The target is a minor capsid protein from Coriobacteriia.

Target sequence: MLQIPKRALPSTAAVRVPLEGDYGGEFAEPVAIGHVRYEKAAGIRRTDYQLQDGTTGIVFIDAVNSEGAFEVPASSMVSIDGAPEVCVNACHPREQFAGRVHHWELEVR

Starting minibinder sequence: RRRRFDLDFSPAERRRYRRLFRRPGGRAIYDYMERLAERNGGDLTDADMREVNRRIRALDDDFLDDLAELIKNNVVAAMMFEEVDEDQ

Here is the predicted structure of the unmutated complex.
Amino acid sequence: MLQIPKRALPSTAAVRVPLEGDYGGEFAEPVAIGHVRYEKAAGIRRTDYQLQDGTTGIVFIDAVNSEGAFEVPASSMVSIDGAPEVCVNACHPREQFAGRVHHWELEVR
Amino acid sequence: RRRRFDLDFSPAERRRYRRLFRRPGGRAIYDYMERLAERNGGDLTDADMREVNRRIRALDDDFLDDLAELIKNNVVAAMMFEEVDEDQ
Repeated sequence: MLQIPKRALPSTAAVRVPLEGDYGGEFAEPVAIGHVRYEKAAGIRRTDYQLQDGTTGIVFIDAVNSEGAFEVPASSMVSIDGAPEVCVNACHPREQFAGRVHHWELEVR
Repeated sequence: RRRRFDLDFSPAERRRYRRLFRRPGGRAIYDYMERLAERNGGDLTDADMREVNRRIRALDDDFLDDLAELIKNNVVAAMMFEEVDEDQ
């Protein structure tokens, strides 16, 4: 199965996942996901799904080639290569046959 | 049922993918890339892609046009088939 190669994934994401709790608003310690790719939403032709309102870009995380990859939940805060944080609107697991995740597409705002 | 690289393509993207990789030449390229990636733990190096690009360029112009159109219309395909600069 062909994955997204590391050469196409030039960035590192710093991810702060919200902690589960009655009041919310707290985040886990930042974790890094290596070898990710940010694309502006305006620069991507989408013919397979509709982006949520407010989405400005998509972060691609490869299930094999992105170091430290995991399914990043909505409301996580993400910094790409040290840029100001963006918020995850949605995480789309993109599956290959047999239901295995090939990569994730994070809608961010 | 589901193909090995049957992501959530649009109908047009799915048609172009099938035309490319159901042909013997295109299938041979895809299988070659999979063998290289398997050897590299899922990755393709710049050297690997230089050889892949050389083999792709040996295919006919109709294949090259279909590949260019797929890449233009699908960002994941563009990432997977992103060319290495031959001058590098």

All structures and binding outcomes described here are computed predictions, not laboratory measurements.

What does S10P do in a loop near the binder's N-terminus? Predicted binding is stronger, and this design becomes the current lead. Ser10 only grazes the target's Thr47, whereas Pro10 rests against its Asp48. Binder Leu7 also gains contact with target Gln96, and binder Phe81 with target Leu2, although binder Glu82 loses its salt bridge to target Arg37. Proline restricts the backbone and may hold the loop in a shape that suits this surface.

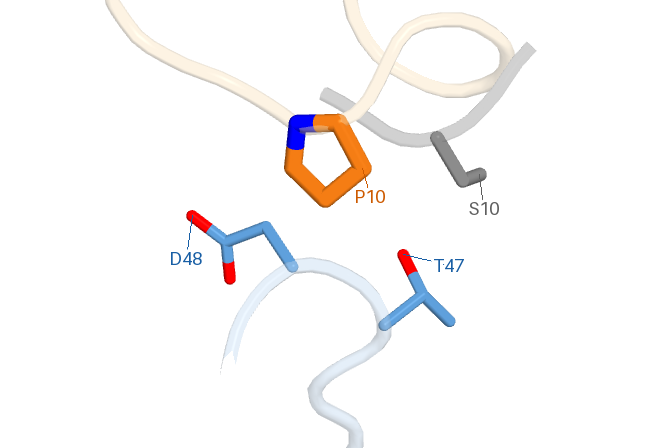
S10P is shown with target Thr47 and Asp48, with the old side chain gray, the new one orange and target residues blue. Only one of the repeated predictions is pictured each time, with dashes for its possible hydrogen bonds; the text goes by what most predictions agree on, which may be fewer bonds.

How does D8Y/P10V fare in the same loop? It is expected to reduce affinity sharply, so the current lead stays. Binder Asp8 lies against target Arg94 and Glu95 and hydrogen-bonds to them through its backbone, while Pro10 meets target Asp48. The edited binder cannot be placed reliably. A bulky ring or the loss of proline could disturb the loop, but their effects cannot be separated.

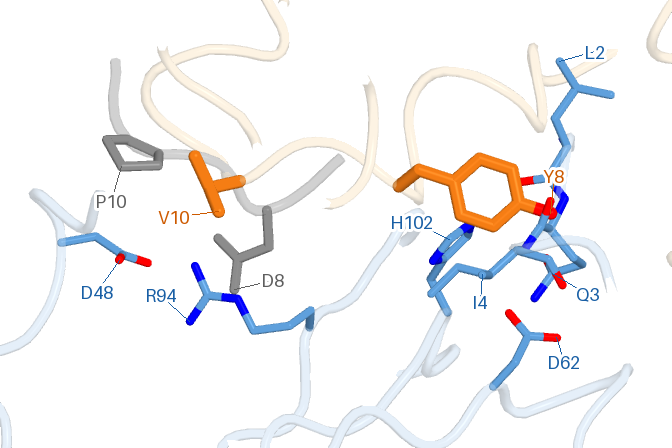
An overlay shows D8Y/P10V with target residues including Asp48, Arg94 and His102.

What follows from M33W/D46E in the binder's second and third helices? The design underperforms badly in silico and is set aside. Met33 sits against target Leu2, and Asp46 just reaches target Arg7. No dependable binding arrangement emerges afterward. A rigid tryptophan may fit beside Leu2 less easily than a flexible methionine, though the longer acid at 46 could also matter.

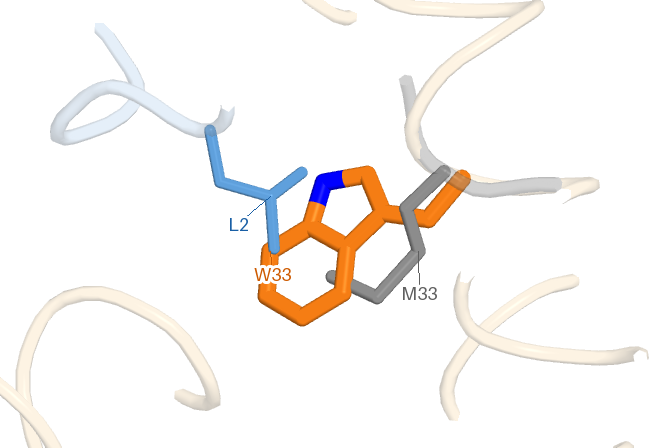
M33W is shown beside target Leu2.

What is the effect of R3Q/F81L? Predicted binding is much weaker, and neither edit is kept. Binder Arg3 brushes target Gln96 and Phe97, while Phe81, in the fifth helix, contacts target Leu2. The edits remove a positive charge and an aromatic ring, but the resulting complex is too uncertain to show which loss matters.

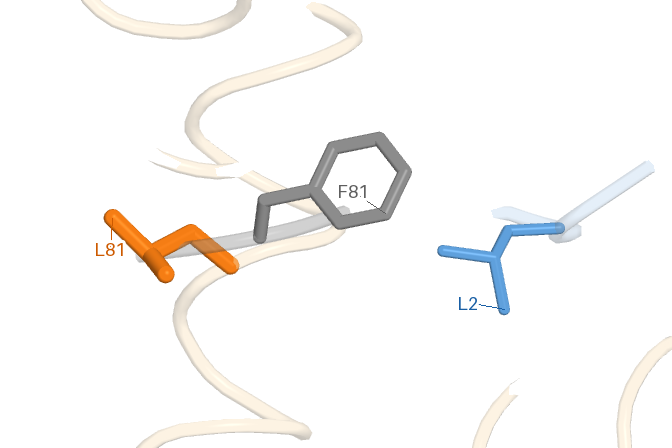
F81L is shown beside target Leu2.

How does the binder respond to P10S/K72E/N74S/V75P? The combination is computed to be highly unfavorable and is dropped. In the current lead, Pro10 meets target Asp48, Lys72 skims target Arg45, Asn74 has no stable partner, and Val75 lies against target Glu39 and Phe60. The new contacts cannot be read with confidence. Reversing the earlier proline edit plausibly costs something, but the result does not judge any edit individually.

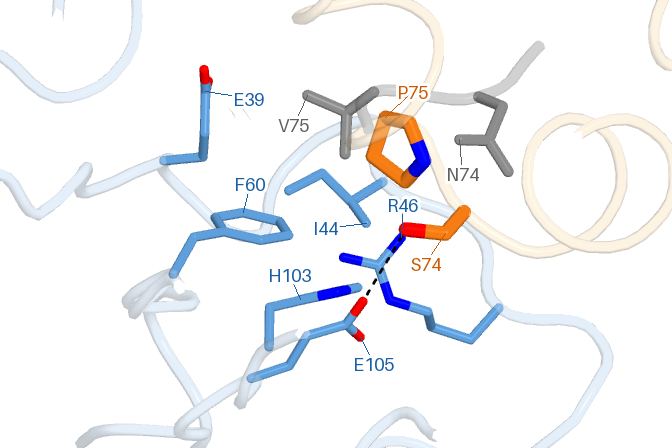
V75P and N74S are shown with target residues including Glu39, Ile44 and Phe60.

Where does R4Q/D8F/Y30H/M49R take the design? Predicted binding falls steeply, leaving the current lead in place. Binder Arg4 and Met49 touch the target only lightly. Asp8 has its backbone bonds to target Arg94 and Glu95, and Tyr30 both leans on target Leu2 and hydrogen-bonds to its backbone. The shorter histidine might not reach as far, and phenylalanine might distort the loop, but there is no trustworthy model of the new complex to check either idea.

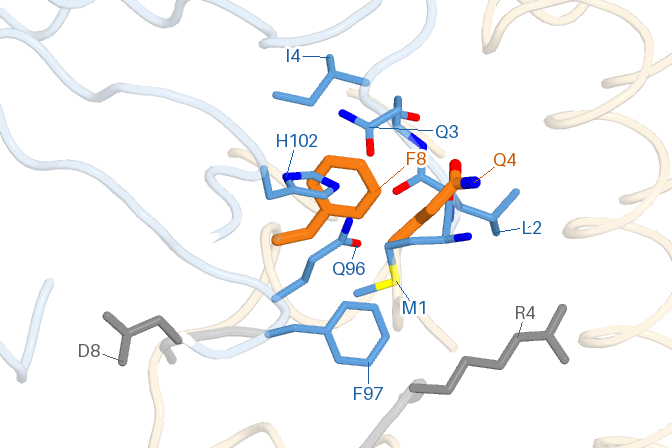
An overlay shows D8F and R4Q with target residues including Met1, Phe97 and His102.

What comes of R4Y/E13S/A47E/K72R? This design outperforms the current lead in silico and replaces it. Arg4 only skims target Met1 and Phe97, whereas Tyr4 lies against target His102. In the first helix, Glu13 has no lasting contact, but Ser13 hydrogen-bonds to target Asp48 through both backbone and side chain. Binder Ala12 also meets Asp48, and binder Arg16 forms a salt bridge with it. Replacing an acid with a small hydroxyl group may let this helix approach the negative charge, although no edit is isolated. Binder position 47 remains out of contact and 72 marginal. Near the target's N-terminus, binder Leu44 gains a contact, Phe81 loses its own, and Tyr30 and Glu34 lose hydrogen bonds.

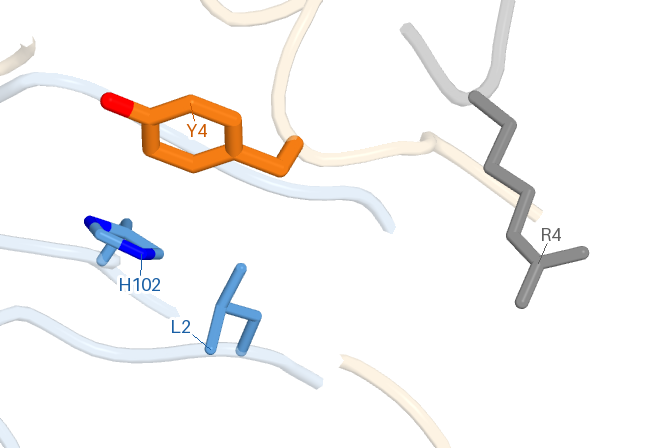
An overlay shows R4Y with target Leu2 and His102.

What happens with N74M/V76I, around the start of the binder's fifth helix? The pair is predicted to be very harmful and is not retained. Asn74 is barely in reach of target Tyr49, while Val76 nestles against target Ile4 and Phe60. The variant has no reliable placement. Isoleucine preserves the hydrophobic character but may crowd a snug site, and the methionine could also be responsible.

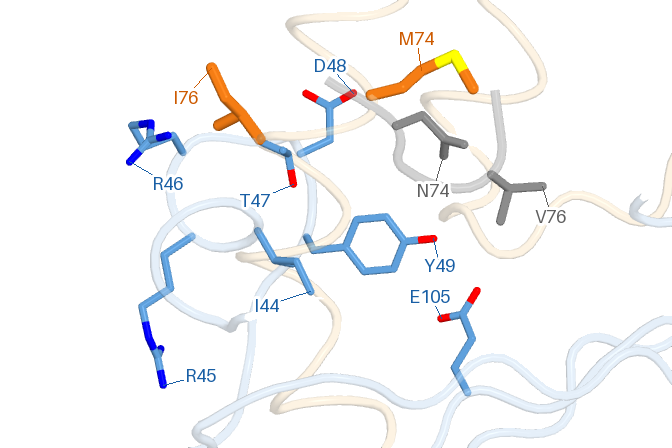
An overlay shows N74M/V76I with target residues including Ile44, Thr47 and Tyr49.

How does D46A/I71V/V75G/V84E compare? Its predicted binding is far weaker, so it is discarded. In the current lead, Asp46 forms a salt bridge with target Arg7, Val84 rests on that same arginine, and Val75 covers target Glu39 and Phe60. Binder Ile71 has no regular target contact. The new arrangement is uncertain, but alanine cannot make the salt bridge, and glycine offers no side chain for packing and may loosen the helix.

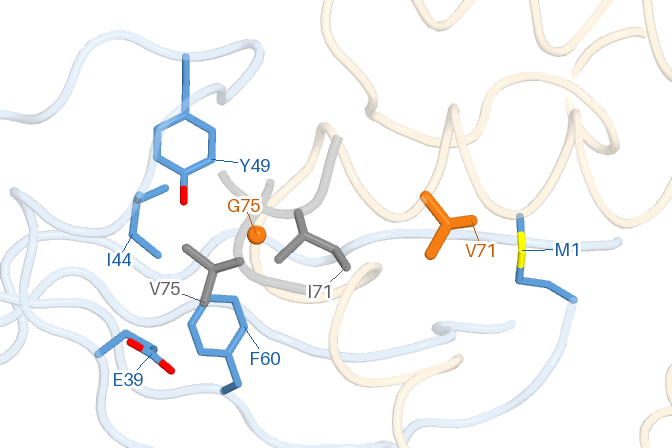
V75G and I71V are shown with target residues including Glu39, Tyr49 and Phe60.

What does E38A/V75P do? It is expected to enhance affinity, and both edits join the current lead. Binder position 38 has no persistent target contact before or after. Val75 meets target Glu39 and Phe60, whereas Pro75 keeps Phe60 and trades Glu39 for Ile44, Thr47 and Tyr49. Proline is often comfortable at the start of a helix, and its ring seems suited to this largely nonpolar patch. Binder Phe5 also gains target Met1 and Leu2, and binder Tyr30 regains its hydrogen bond to Leu2, while binder Leu44 loses contact there. The contacts point toward Pro75, but E38A may contribute, and the earlier design containing V75P shows that accompanying edits matter.

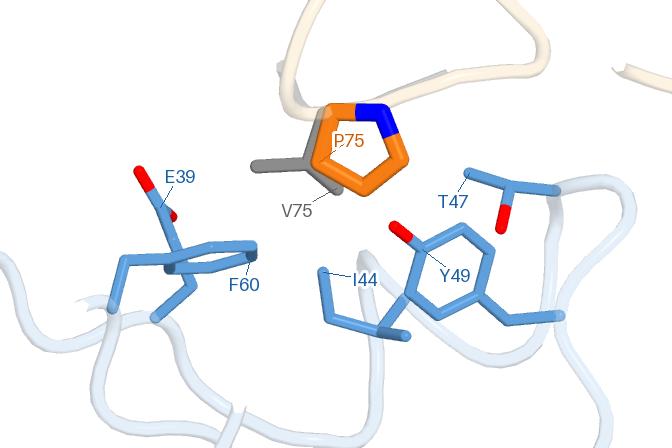
V75P is shown with target Glu39, Ile44, Thr47, Tyr49 and Phe60.

What about A12R alone, in the binder's first helix? It is predicted to be harmless but offers no clear gain, so Ala12 stays. Both side chains lie against target Asp48, and arginine adds no salt bridge in the model. Placing a positive charge near an acid does not guarantee that they pair.

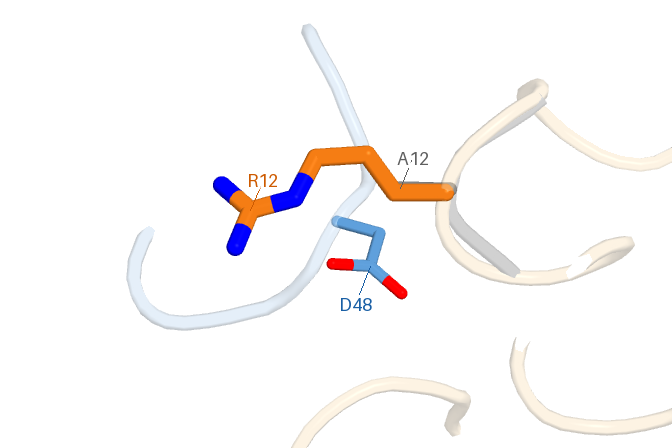
A12R is shown beside target Asp48.

How does F5Y/D6K/D8L/R57N turn out? It is computed to be strongly unfavorable and is left behind. The binder docks differently. Phe5 touches target Met1, Leu2 and His102, but Tyr5 holds no consistent contact, and Lys6 loses the light contacts of Asp6. Leu8 meets target Pro5 in place of Asp8's backbone bonds to Arg94 and Glu95, while position 57 remains out of contact. Together, the edits appear to dislodge the binder's N-terminal loop.

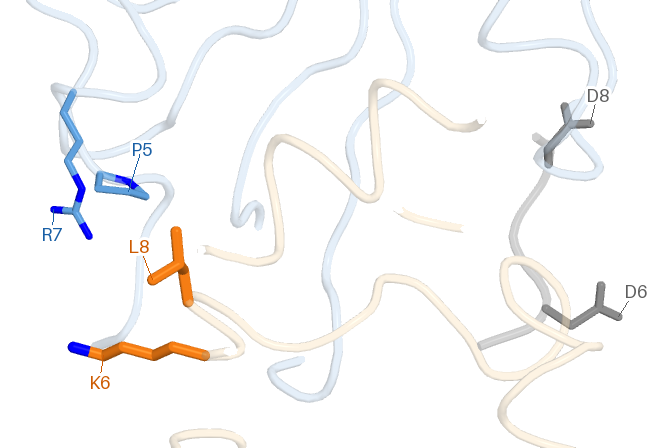
An overlay shows D8L and D6K with target Pro5 and Arg7.

And what of F5Y/D8L/R72A/V84E? It underperforms the current lead by a wide margin in silico and is not adopted. Tyr5 again loses the contacts of Phe5. Leu8 touches target Arg94 and His102 without the backbone hydrogen bonds, and binder Leu7 comes away from target Met1, Gln96 and His102. Ala72 still grazes target Thr47, and Glu84 still lies on target Arg7. The losses cluster in the loop, which suggests F5Y, D8L or both as the cause. Even bonds made by the backbone can depend on the surrounding side chains.

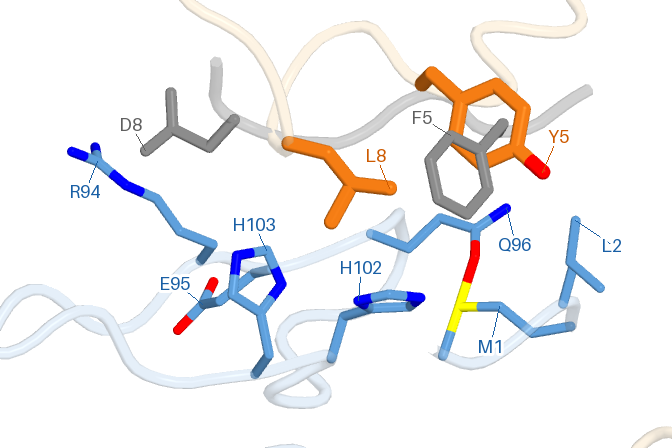
D8L and F5Y are shown with target residues including Met1, Arg94, Glu95 and His102.

What does R3V/D43E change? Predicted binding becomes much weaker, and the current lead stands. Arg3 lies against target Phe97, whereas Val3 only brushes target Met1. Glu43 keeps Asp43's packing and hydrogen bond with target Lys6, adding contact with Pro5 and a hydrogen bond to Asn65. In the binder's loop, Arg2 takes over target Phe97 and Tyr4 meets target Leu2 and His102, while Phe5 loses its contacts. That rearrangement may outweigh the gains around Glu43.

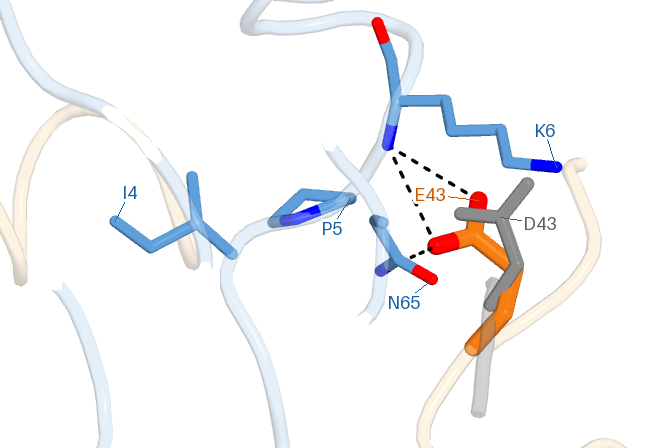
D43E is shown with target Ile4, Pro5, Lys6 and Asn65.

How do the binder's helices take E34F/M49Y/M79V/M80V? The edits are expected to reduce affinity greatly, and none is kept. In the current lead, Glu34 hydrogen-bonds to the backbone of target Met1, and Met49 lies along target Arg7. Met79 reaches target Ile4, Ala8, Arg37 and Phe60, and Met80 covers target Leu2, Gln3 and Ile4. The variant yields no credible complex. Short, branched valines probably cannot span these surfaces, and a phenylalanine side chain cannot supply the hydrogen bond, though each edit's share is unknown.

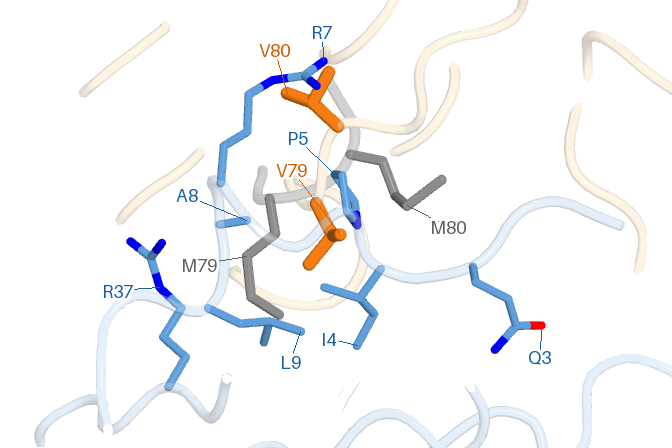
M79V and M80V are shown with target residues including Gln3, Ile4, Ala8 and Arg37.

What does A12M do on its own? It is predicted to be very harmful, so alanine remains. Ala12's contact with target Asp48 disappears, the binder shifts, and its Phe5 and Leu7 lose target Met1, with Phe5 also leaving His102. Size alone is an unlikely cause, since arginine is tolerated here. A long nonpolar side chain may suit the acidic neighborhood poorly, but the contacts do not explain why the effect is so large.

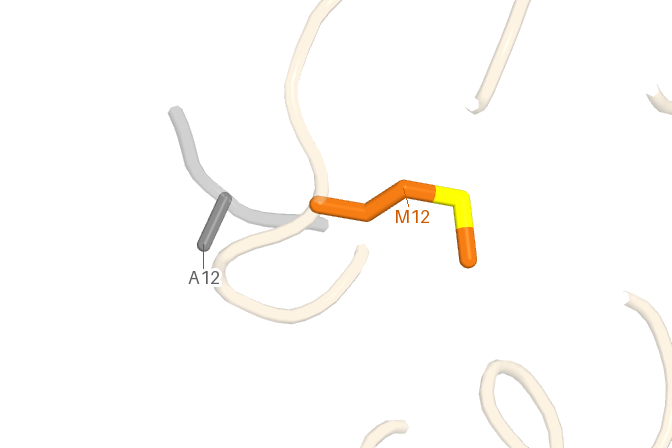
An overlay shows A12M, with no target residue close enough to be drawn.

What results from F9Y/P10E/M33S/E82Y? The design is computed to be far less favorable and is not carried forward. In the current lead, Phe9 rests on target Arg94 and His103, Pro10 on target Tyr49, and Met33 on target Leu2. Glu82 makes a backbone hydrogen bond to target Arg7 and a salt bridge with Arg37. The variant's placement is unresolved, so lost loop rigidity, hydrophobic contact and charge pairing all remain possible causes.

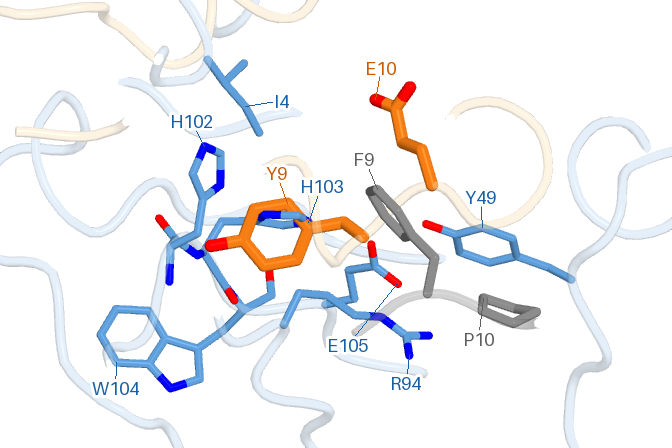
An overlay shows F9Y and P10E with target residues including Tyr49, Arg94 and His103.

The best design overall carries R4Y/S10P/E13S/E38A/A47E/K72R/V75P, and its predicted binding is far stronger than that of the starting binder.

Its sequence is: RRRYFDLDFPPASRRRYRRLFRRPGGRAIYDYMERLAARNGGDLTDEDMREVNRRIRALDDDFLDDLAELIRNNPVAAMMFEEVDEDQ

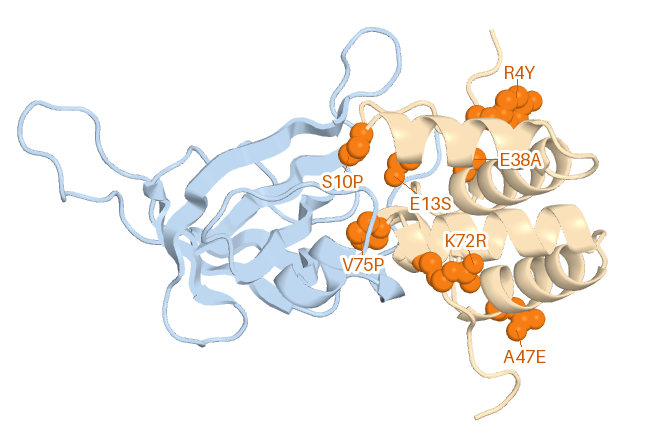
The whole final complex is shown with the target pale blue, the binder pale orange and the side chains that differ from the start as orange spheres.

The predictions favor a binder that covers the target's N-terminal stretch with nonpolar side chains: Phe5, Tyr30, Met33 and Met80 around target Leu2, and Val76 and Met79 against target Ile4 and Phe60. Proline is favored at binder position 10 and, alongside Ala38, at 75, where it meets target Ile44, Tyr49 and Phe60. In the binder's N-terminal loop, hydrophobic Leu7 and Phe9 contact target His102 and His103, flanking Asp8 and its backbone bonds to target Arg94 and Glu95.

Among polar contacts, the predictions favor a small hydrogen-bonding Ser13 and a positive Arg16 facing target Asp48, with acidic Asp46 and Glu82 facing target Arg7 and Arg37. Binder position 12 accepts alanine or arginine, but methionine is best avoided. With less certainty, because the edits come in groups, the predictions also disfavor tyrosine at binder position 5, aromatic or leucine side chains at 8, glycine at 75, and shortening the methionines at 79 and 80.